# Binder variants against ribosomal-protein-alanine N-acetyltransferase

The target is ribosomal-protein-alanine N-acetyltransferase from Acidobacteriaceae.

Target sequence: MFRIRRIEREDLDQLFALDKRCFRPGIAYSKSELAYFLNHSRSLTYAAVDASESILGFAIAESKLEQGRRIGHIVTIDVDPSLRRQGIGQRLMQEMIEGLRAQRAVAIRLEVAVDNLEAQSFYRKLGFTPTGRIPDFYMGTLDALTMECSLESAPDSFS

Starting minibinder sequence: GYVNFSEHEKEQVARETAAEVSLTSSASDDRKEELVDEAMEYLKRNEFRSLEEMRAAARAILTR

Folding the sequences together gives this model.
């Protein structure tokens, strides 16, 4: 059992530890980067927590204007590898989409490692489609797949 | 020679430097966001001989 809440400054050490369990070196974020996102006014930050306030997963997104249109960008969605298949990622994504809609974002974009097939499958089920590929995006050796989901139509992730 | 920094590493440096600079900046949130975007674009377009050189370039932009 878990609930979703906004991330608080006190969560930083737990976020850093969880991110390192979810992603390998060169993809995982530094503690300073996570602090940057927590202080950024247009960042949306959510945690999934249990009864003891242990963080089971978290999500960070931000938005910016591109040619007069507000575009959301998923920074990361992390779920403890031992706790997958319990709906945590889907619930975090739902909160993030609602938050980005409240900021009037018209689309959501992301990068994902080309070898992270589980995350790619998760995003496709939520209505994301591939838009491109960035060579050597991670570590100078690992390509990123770019993906996008429109918020201007009924999102499949709410059904 | 130059070090082969990935785009992800360049983004990391820009964000880390921005977090450091933000502690003493009185700039508006919109101005800070503009400077971070400029720093990221500059780092992505350029090559650097060390991490120290890349950080210095980011800081120079972020403190404008």
């Amino acid at each position: 059992m878990f609930r979703i809440r906004r991330i608080e400054r006190e969560d930083l050490d737990q976020l850093f530890a969880l991110d390192k369990r979810c992603f390998r070196p060169g993809i995982a974020y530094s503690k300073s980067e996570l602090a940057y996102f927590l202080n950024h006014s247009r960042s949306l930050t959510y945690a999934a927590v249990d009864a003891s306030e242990s963080i089971l997963g978290f999500a960070i997104a931000e938005s910016k204007l591109e040619q007069g249109r507000r575009i959301g960008h998923i920074v990361t969605i992390d779920v403890d590898p031992s706790l997958r298949r319990q709906g945590i990622g889907q619930r975090l994504m739902q909160e993030m989409i609602e938050g980005l809609r409240a900021q009037r974002a018209v689309a959501i974009r992301l990068e994902v490692a080309v070898d992270n097939l589980e995350a790619q499958s998760f995003y496709r089920k939520l209505g994301f489609t591939p838009t491109g590929r960035i060579p050597d995006f991670y570590m100078g050796t690992l390509d990123a797949l770019t993906m996008e989901c429109s918020l201007e139509s009924a999102p499949d992730s709410f059904s | 020679g130059y070090v082969n920094f990935s785009e992800h590493e360049k983004e990391q440096v820009a964000r880390e430097t921005a977090a450091e600079v933000s502690l003493t900046s009185s700039a508006s949130d919109d101005r800070k966001e503009e400077l971070v975007d400029e720093a990221m674009e500059y780092l992505k377009r350029n090559e650097f001989r060390s991490l120290e050189e890349m950080r210095a370039a980011a800081r120079a932009i972020l403190t404008r």

Every structure and binding outcome here comes from computational prediction, not from measurement.

## Step 1: S6G

Binder Ser6, in the loop before helix 1, hydrogen-bonds to the backbone of target Phe137 and rests against target Met139. With S6G, the binder ends up with far better predicted binding and becomes the parent, the design that further mutations build on. Gly6 makes little contact itself, but binder Asn4 gains hydrogen bonds to target Asp136 and Gly140, and binder Glu7 pairs backbones with Phe137. Glycine's flexibility probably lets its neighbors settle against this target loop.

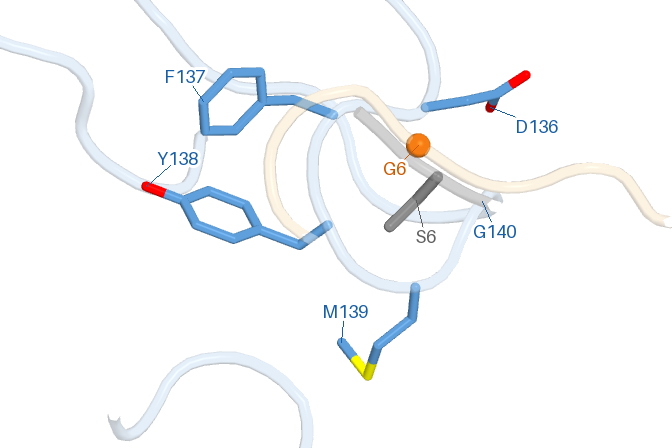
S6G, with the old side chain gray, the new residue orange and target residues Asp136 through Gly140 blue. Throughout, dashed lines are the polar contacts of just the one model drawn; some don't hold up in repeat predictions, and the text doesn't count them.

## Step 2: Q12M/E33P

In helix 1, binder Gln12 hydrogen-bonds to target Ala28 and Glu33. The binder's own Glu33, in helix 2, engages target His40, Ser41 and Arg42. Given Q12M/E33P, the variant is expected to fall far short of the parent. No reliable pose emerges. Methionine cannot replace glutamine's hydrogen bonds, and proline may distort the helix, so either could be responsible.

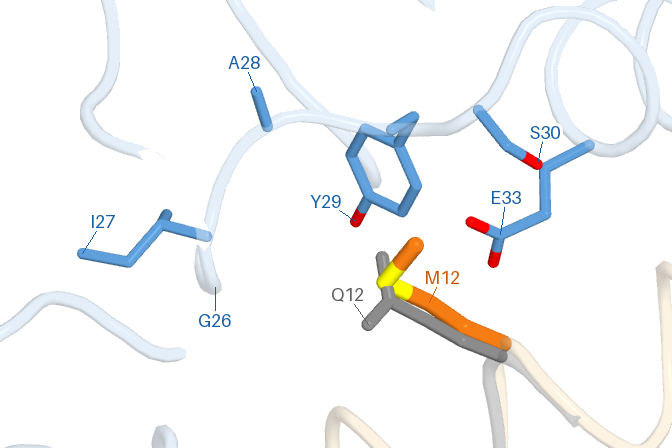
Q12M overlaid on the parent's pose, near target Ala28 and Glu33.

## Step 3: E7M/E33S/D37Q

Binder Glu7 lies against target Phe137, while binder Glu33 and Asp37 form salt bridges from helix 2 to target Arg42 and Lys64. With E7M/E33S/D37Q installed, the model predicts a much inferior binder. Its placement is uncertain. Removing two acids that face basic residues may contribute, though no mutation is isolated.

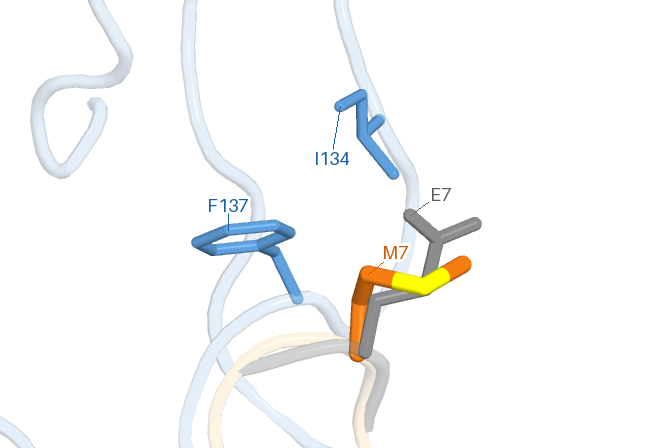
E7M overlaid on the parent's pose, near target Ile134 and Phe137.

## Step 4: R15M

Binder Arg15, in helix 1, forms a salt bridge with target Glu33 and leans on target Tyr36 and Phe37. The computed verdict on R15M is a large loss. Methionine keeps both aromatic contacts and adds target Tyr29, but the salt bridge is gone. Hydrophobic packing alone apparently cannot replace arginine's charged tip.

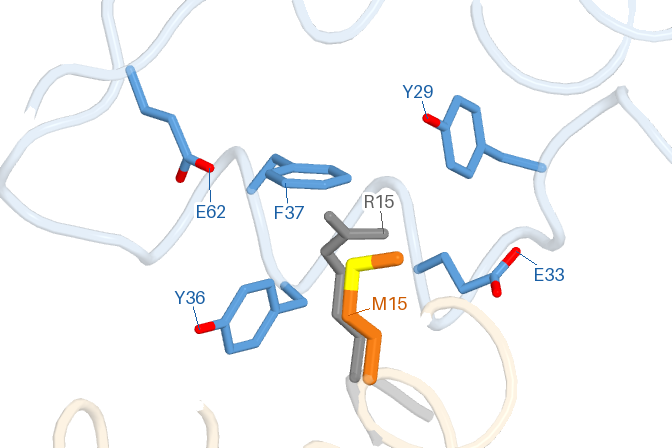
R15M among target Tyr29, Glu33, Tyr36 and Phe37.

## Step 5: E16L

Binder Glu16, in helix 1, hydrogen-bonds to target Ser30 and sits against the like-charged target Glu33. E16L is predicted to strongly disfavor complex formation. There is no dependable structure to inspect, but the polar contact that leucine gives up may be worth more than any relief from charge repulsion.

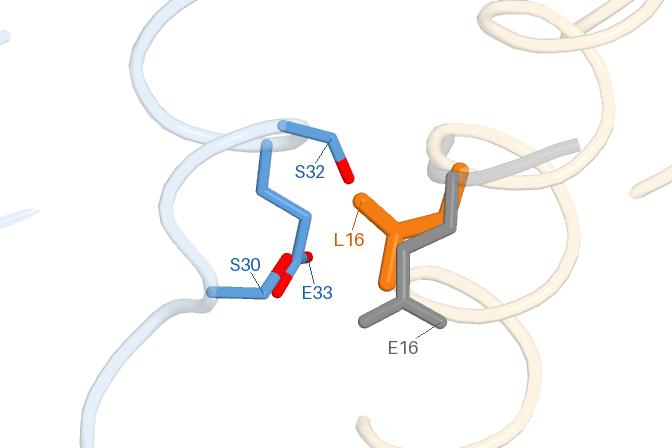
E16L overlaid on the parent's pose, near target Ser30, Ser32 and Glu33.

## Step 6: G6P/E7L/D37E

Binder Gly6 grazes the target loop around Phe137, binder Glu7 contacts that residue directly, and binder Asp37 pairs with target Lys64. As for G6P/E7L/D37E, the binder ends up binding far worse in the prediction. The model cannot place it with confidence. Rigid proline in place of flexible glycine is a plausible cause, though the other mutations may contribute.

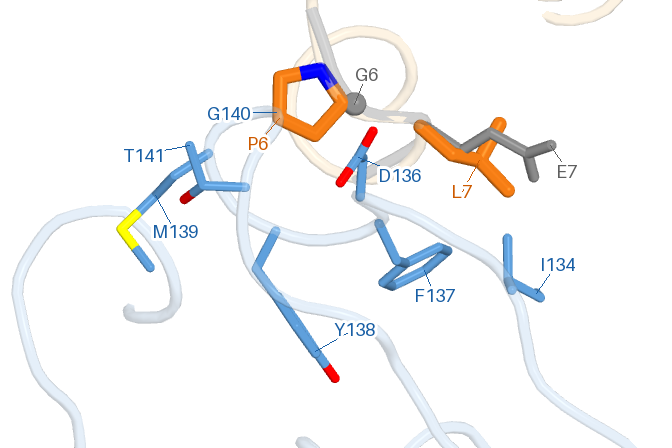
G6P/E7L overlaid on the parent's pose, near target Asp136, Phe137 and Gly140.

## Step 7: R15K/E33N

Binder Arg15 bridges to target Glu33, and binder Glu33 to target Arg42. Given R15K/E33N, the variant is expected to trail the parent by a wide margin. Its contacts cannot be read reliably. Lysine keeps the charge but lacks arginine's flat guanidinium group, while asparagine is shorter than glutamate and neutral. Either difference could matter.

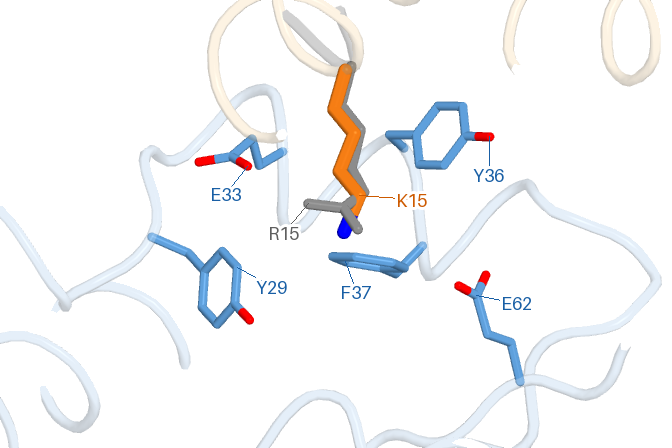
R15K overlaid on the parent's pose, near target Glu33, Tyr36 and Phe37.

## Step 8: E7L/V36A

Binder Glu7 meets target Phe137 through packing and a backbone hydrogen bond, and binder Val36, in helix 2, touches target Tyr36. With E7L/V36A installed, the design is predicted to be a superior binder and becomes the parent. Leu7 keeps both contacts, Ala36 only brushes Tyr36, and binder Glu33 gains packing against target Ser41, while binder Glu9 leaves target Met139. Leucine may suit the aromatic ring, or alanine may let helix 2 settle differently. This step cannot separate the two.

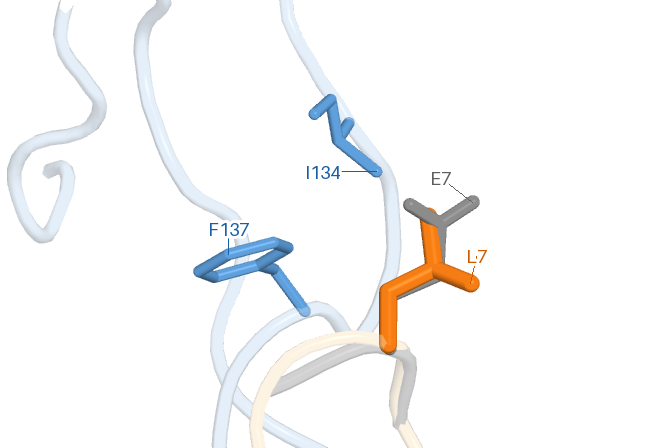
E7L beside target Ile134 and Phe137.

## Step 9: A18W

Binder Ala18, in helix 1, rests on target Tyr36. The computed verdict on A18W is neutral, so the parent stays. Tryptophan touches the same tyrosine, and binder Glu33 loses its salt bridge to target Arg42. There seems to be room for bulk here, but no net reward.

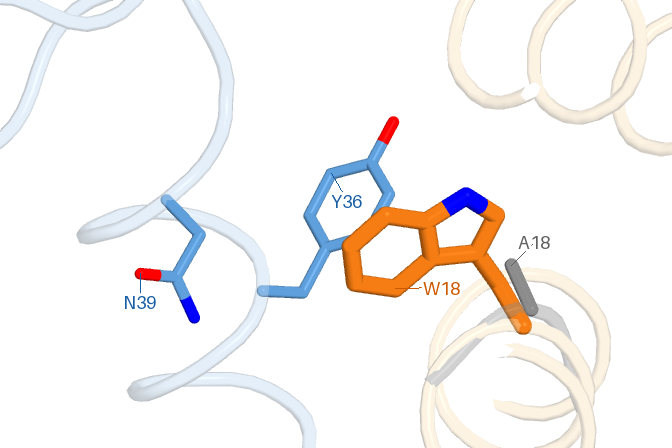
A18W beside target Tyr36 and Asn39.

## Step 10: L7F/R15K/A36V

Binder Leu7 contacts target Phe137, binder Arg15 pairs with target Glu33, and binder Ala36 skims target Tyr36. In the model, L7F/R15K/A36V strongly disfavors complex formation. Phe7 retains leucine's contacts and Val36 regains Tyr36, but Lys15 bridges to target Glu62 instead of Glu33. Binder Asn4 and Glu33 each lose a hydrogen bond. The redirected salt bridge is a reasonable suspect, although lysine is not tested alone.

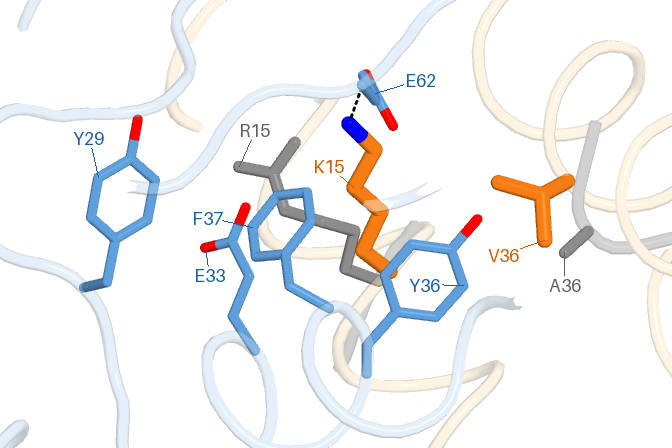
R15K/A36V among target Glu33, Tyr36, Phe37 and Glu62.

## Step 11: M40I/T63E

Binder Met40 in helix 2 and Thr63 in helix 3 have no consistent contact with the target. As for M40I/T63E, predicted binding ends up about as before, and the parent is kept. Ile40 just reaches target Tyr36 and Glu63 finds no lasting partner, so both positions are probably too peripheral to matter much. The salt bridge to target Arg42 again disappears without a net penalty.

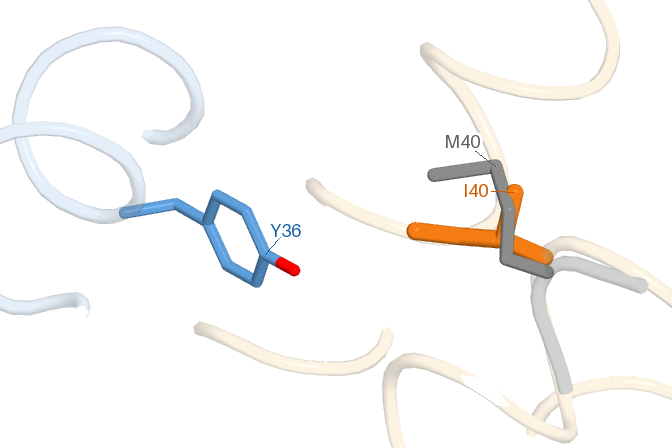
M40I beside target Tyr36.

## Step 12: Q12K/E16H/E33K

Binder Gln12 and Glu16 hydrogen-bond to the target patch of Ala28, Ser30 and Glu33, while binder Glu33 engages target His40, Ser41 and Arg42. Given Q12K/E16H/E33K, the variant is expected to bind far less well than the parent. No trustworthy pose results. Three polar sites change together, and Lys33 would face a positive arginine, so several penalties may add up.

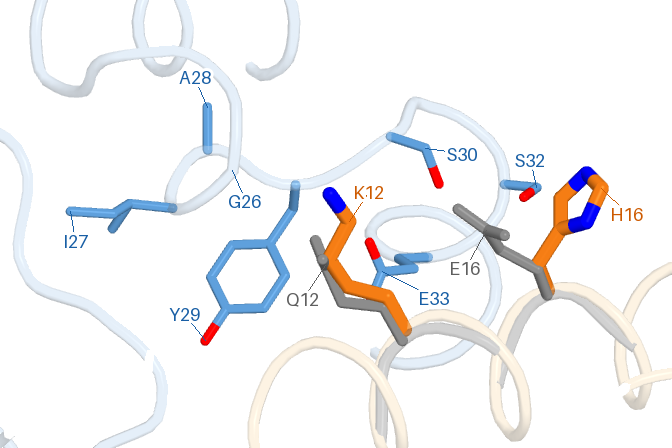
Q12K/E16H overlaid on the parent's pose, near target Ala28, Ser30 and Glu33.

## Step 13: L7K/H8Y

Binder Leu7 lies on target Phe137. Its helix 1 neighbor His8 nestles among target Tyr29, Phe137 and Tyr138 and hydrogen-bonds to the backbone of target Ile27. With L7K/H8Y installed, the prediction is a greatly inferior binder. The bound arrangement is unresolved. Tyrosine may not reproduce histidine's hydrogen-bond geometry, though lysine could share the blame.

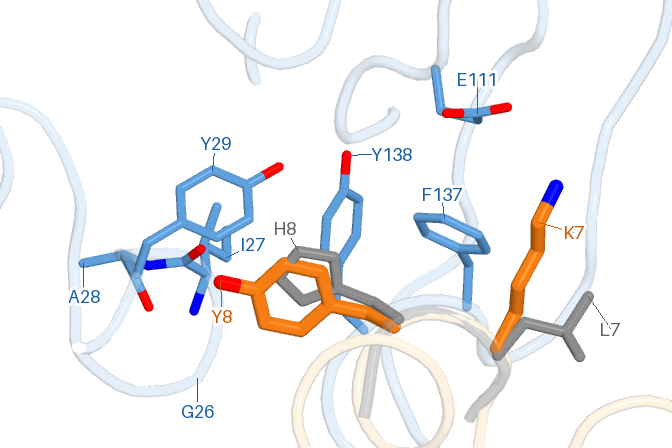
L7K/H8Y overlaid on the parent's pose, near target Ile27, Tyr29, Phe137 and Tyr138.

## Step 14: R15V

Binder Arg15 spans target Glu33, Tyr36 and Phe37. The computed verdict on R15V is a heavy loss. The model settles on no clear pose. Valine is uncharged, short and a poor helix former, so it probably sacrifices both the salt bridge and much of the packing.

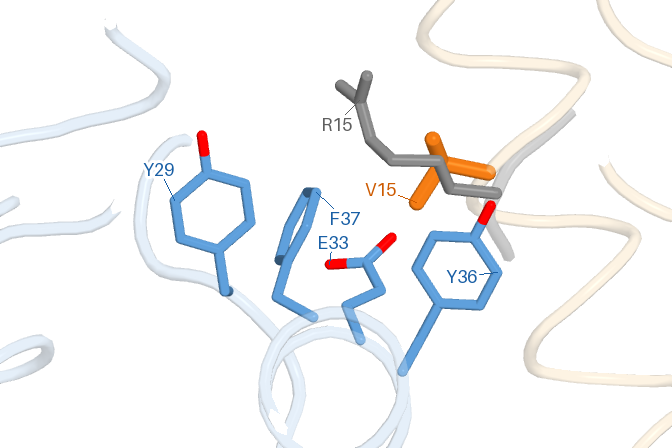
R15V overlaid on the parent's pose, near target Glu33, Tyr36 and Phe37.

## Step 15: E16H

Binder Glu16 hydrogen-bonds to target Ser30 and touches target Glu33. E16H is predicted to make complex formation much less favorable. His16 bonds to target Ser32 instead, binder Arg15 loses its packing against target Glu33, and the bridge to target Arg42 breaks. Together with E16L, this suggests that the particular bond to Ser30 matters more than polarity alone.

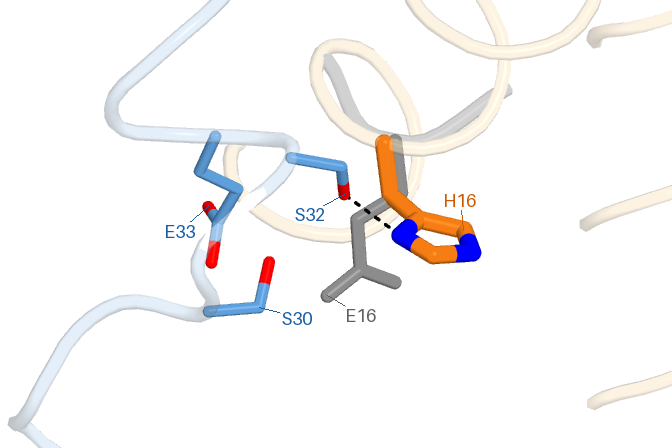
E16H beside target Ser30, Ser32 and Glu33.

## Step 16: H8M

Binder His8 combines aromatic packing with a hydrogen bond to the backbone of target Ile27. With H8M, the binder ends up with far worse predicted binding. Methionine still touches target Tyr29, Phe137 and Tyr138, but meets Ile27 without a hydrogen bond. Filling this site seems insufficient without a well-placed donor.

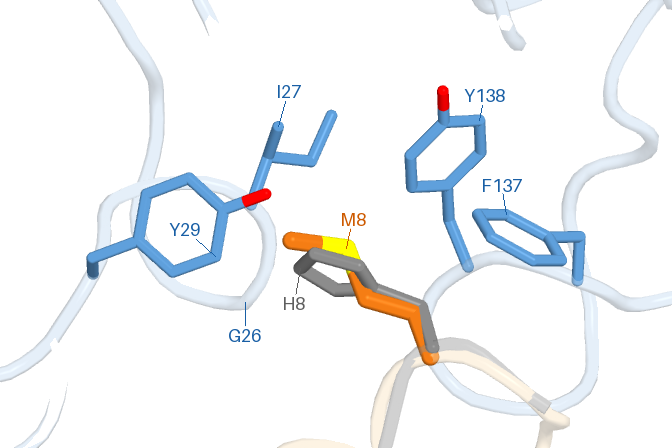
H8M among target Ile27, Tyr29, Phe137 and Tyr138.

## Step 17: G6T

Binder Gly6 lightly contacts target Asp136, Phe137 and Gly140. Given G6T, the variant is expected to fall far below the parent. Threonine touches them just as lightly, while both hydrogen bonds from binder Asn4 and the backbone bond from binder Leu7 vanish. These are the bonds that appear in step 1, supporting the idea that glycine permits a favorable loop shape.

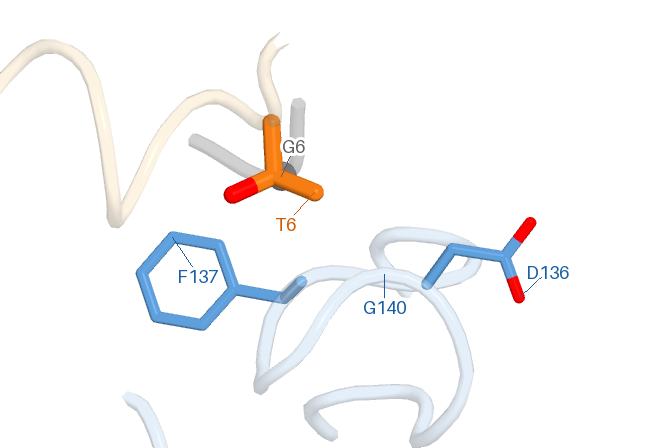
G6T beside target Asp136, Phe137 and Gly140.

## Step 18: L7E/H8R/A19Y

Along helix 1, binder Leu7 contacts target Phe137, binder His8 bonds to target Ile27, and binder Ala19 hardly reaches target Ser32. With L7E/H8R/A19Y installed, the design is predicted to be a superior binder and replaces the parent.

Glu7 keeps leucine's contacts. Arg8 retains the aromatic packing, hydrogen-bonds to the backbone of target Ala28 and forms a salt bridge with target Glu33, while binder Gln12 gives up its hydrogen bonds to those two residues. Tyr19 spreads over target Ser32, Ala35 and Tyr36. The added charge pair and broader packing may both help, but neither is isolated.

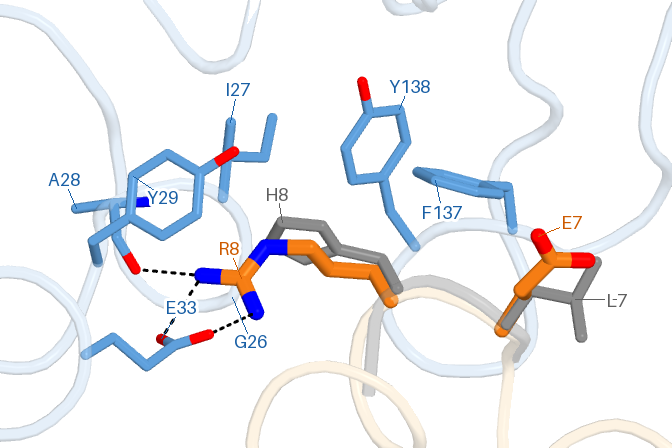
L7E/H8R among target Ala28, Tyr29, Glu33, Phe137 and Tyr138.

## What this target wants from a binder

The best design overall is that of step 18. It differs from the start by S6G/H8R/A19Y/V36A and is predicted to bind far better, with a confidently modelled interface.

Final sequence: GYVNFGEREKEQVARETAYEVSLTSSASDDRKEELADEAMEYLKRNEFRSLEEMRAAARAILTR

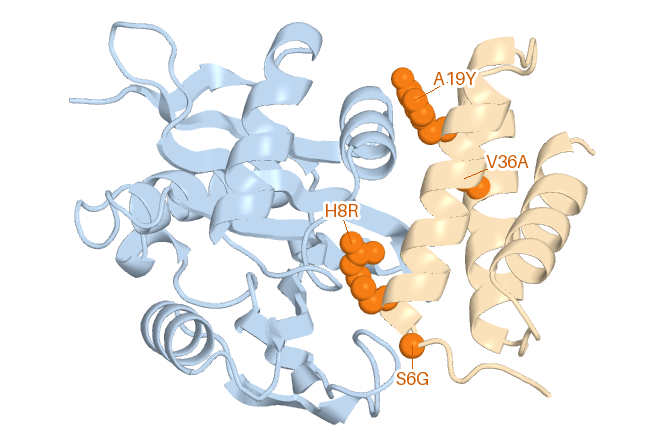
The whole final complex, with the target pale blue, the binder pale orange and side chains that differ from the start as orange spheres.

The predictions favor an interface carried by binder helix 1 and the loop before it. Glycine is preferred at position 6, apparently so that Asn4 and the backbone at position 7 can bond to the target loop around Phe137. Position 7 accepts glutamate or leucine. Position 8 favors histidine or arginine, which both pack among target aromatics and hydrogen-bond to the target backbone. Position 15 favors arginine, pairing with target Glu33 while lying against target Tyr36 and Phe37, and position 16 favors glutamate bonded to target Ser30.

Elsewhere the evidence is less direct. Binder Tyr19 and Ala36 arrive in favorable combinations, and positions 18, 40 and 63 tolerate the mutations tried. Binder Gln12, Glu33 and Asp37 are replaced only in unfavorable combinations, so keeping them is prudent, although the salt bridge to target Arg42 looks dispensable.

The predictions argue against serine, threonine and probably proline at position 6, and against methionine and possibly tyrosine at position 8. They also disfavor methionine, valine and probably lysine at position 15, and leucine or histidine at position 16. At the center of this interface, trading a well-placed polar group for a hydrophobic one consistently weakens predicted binding.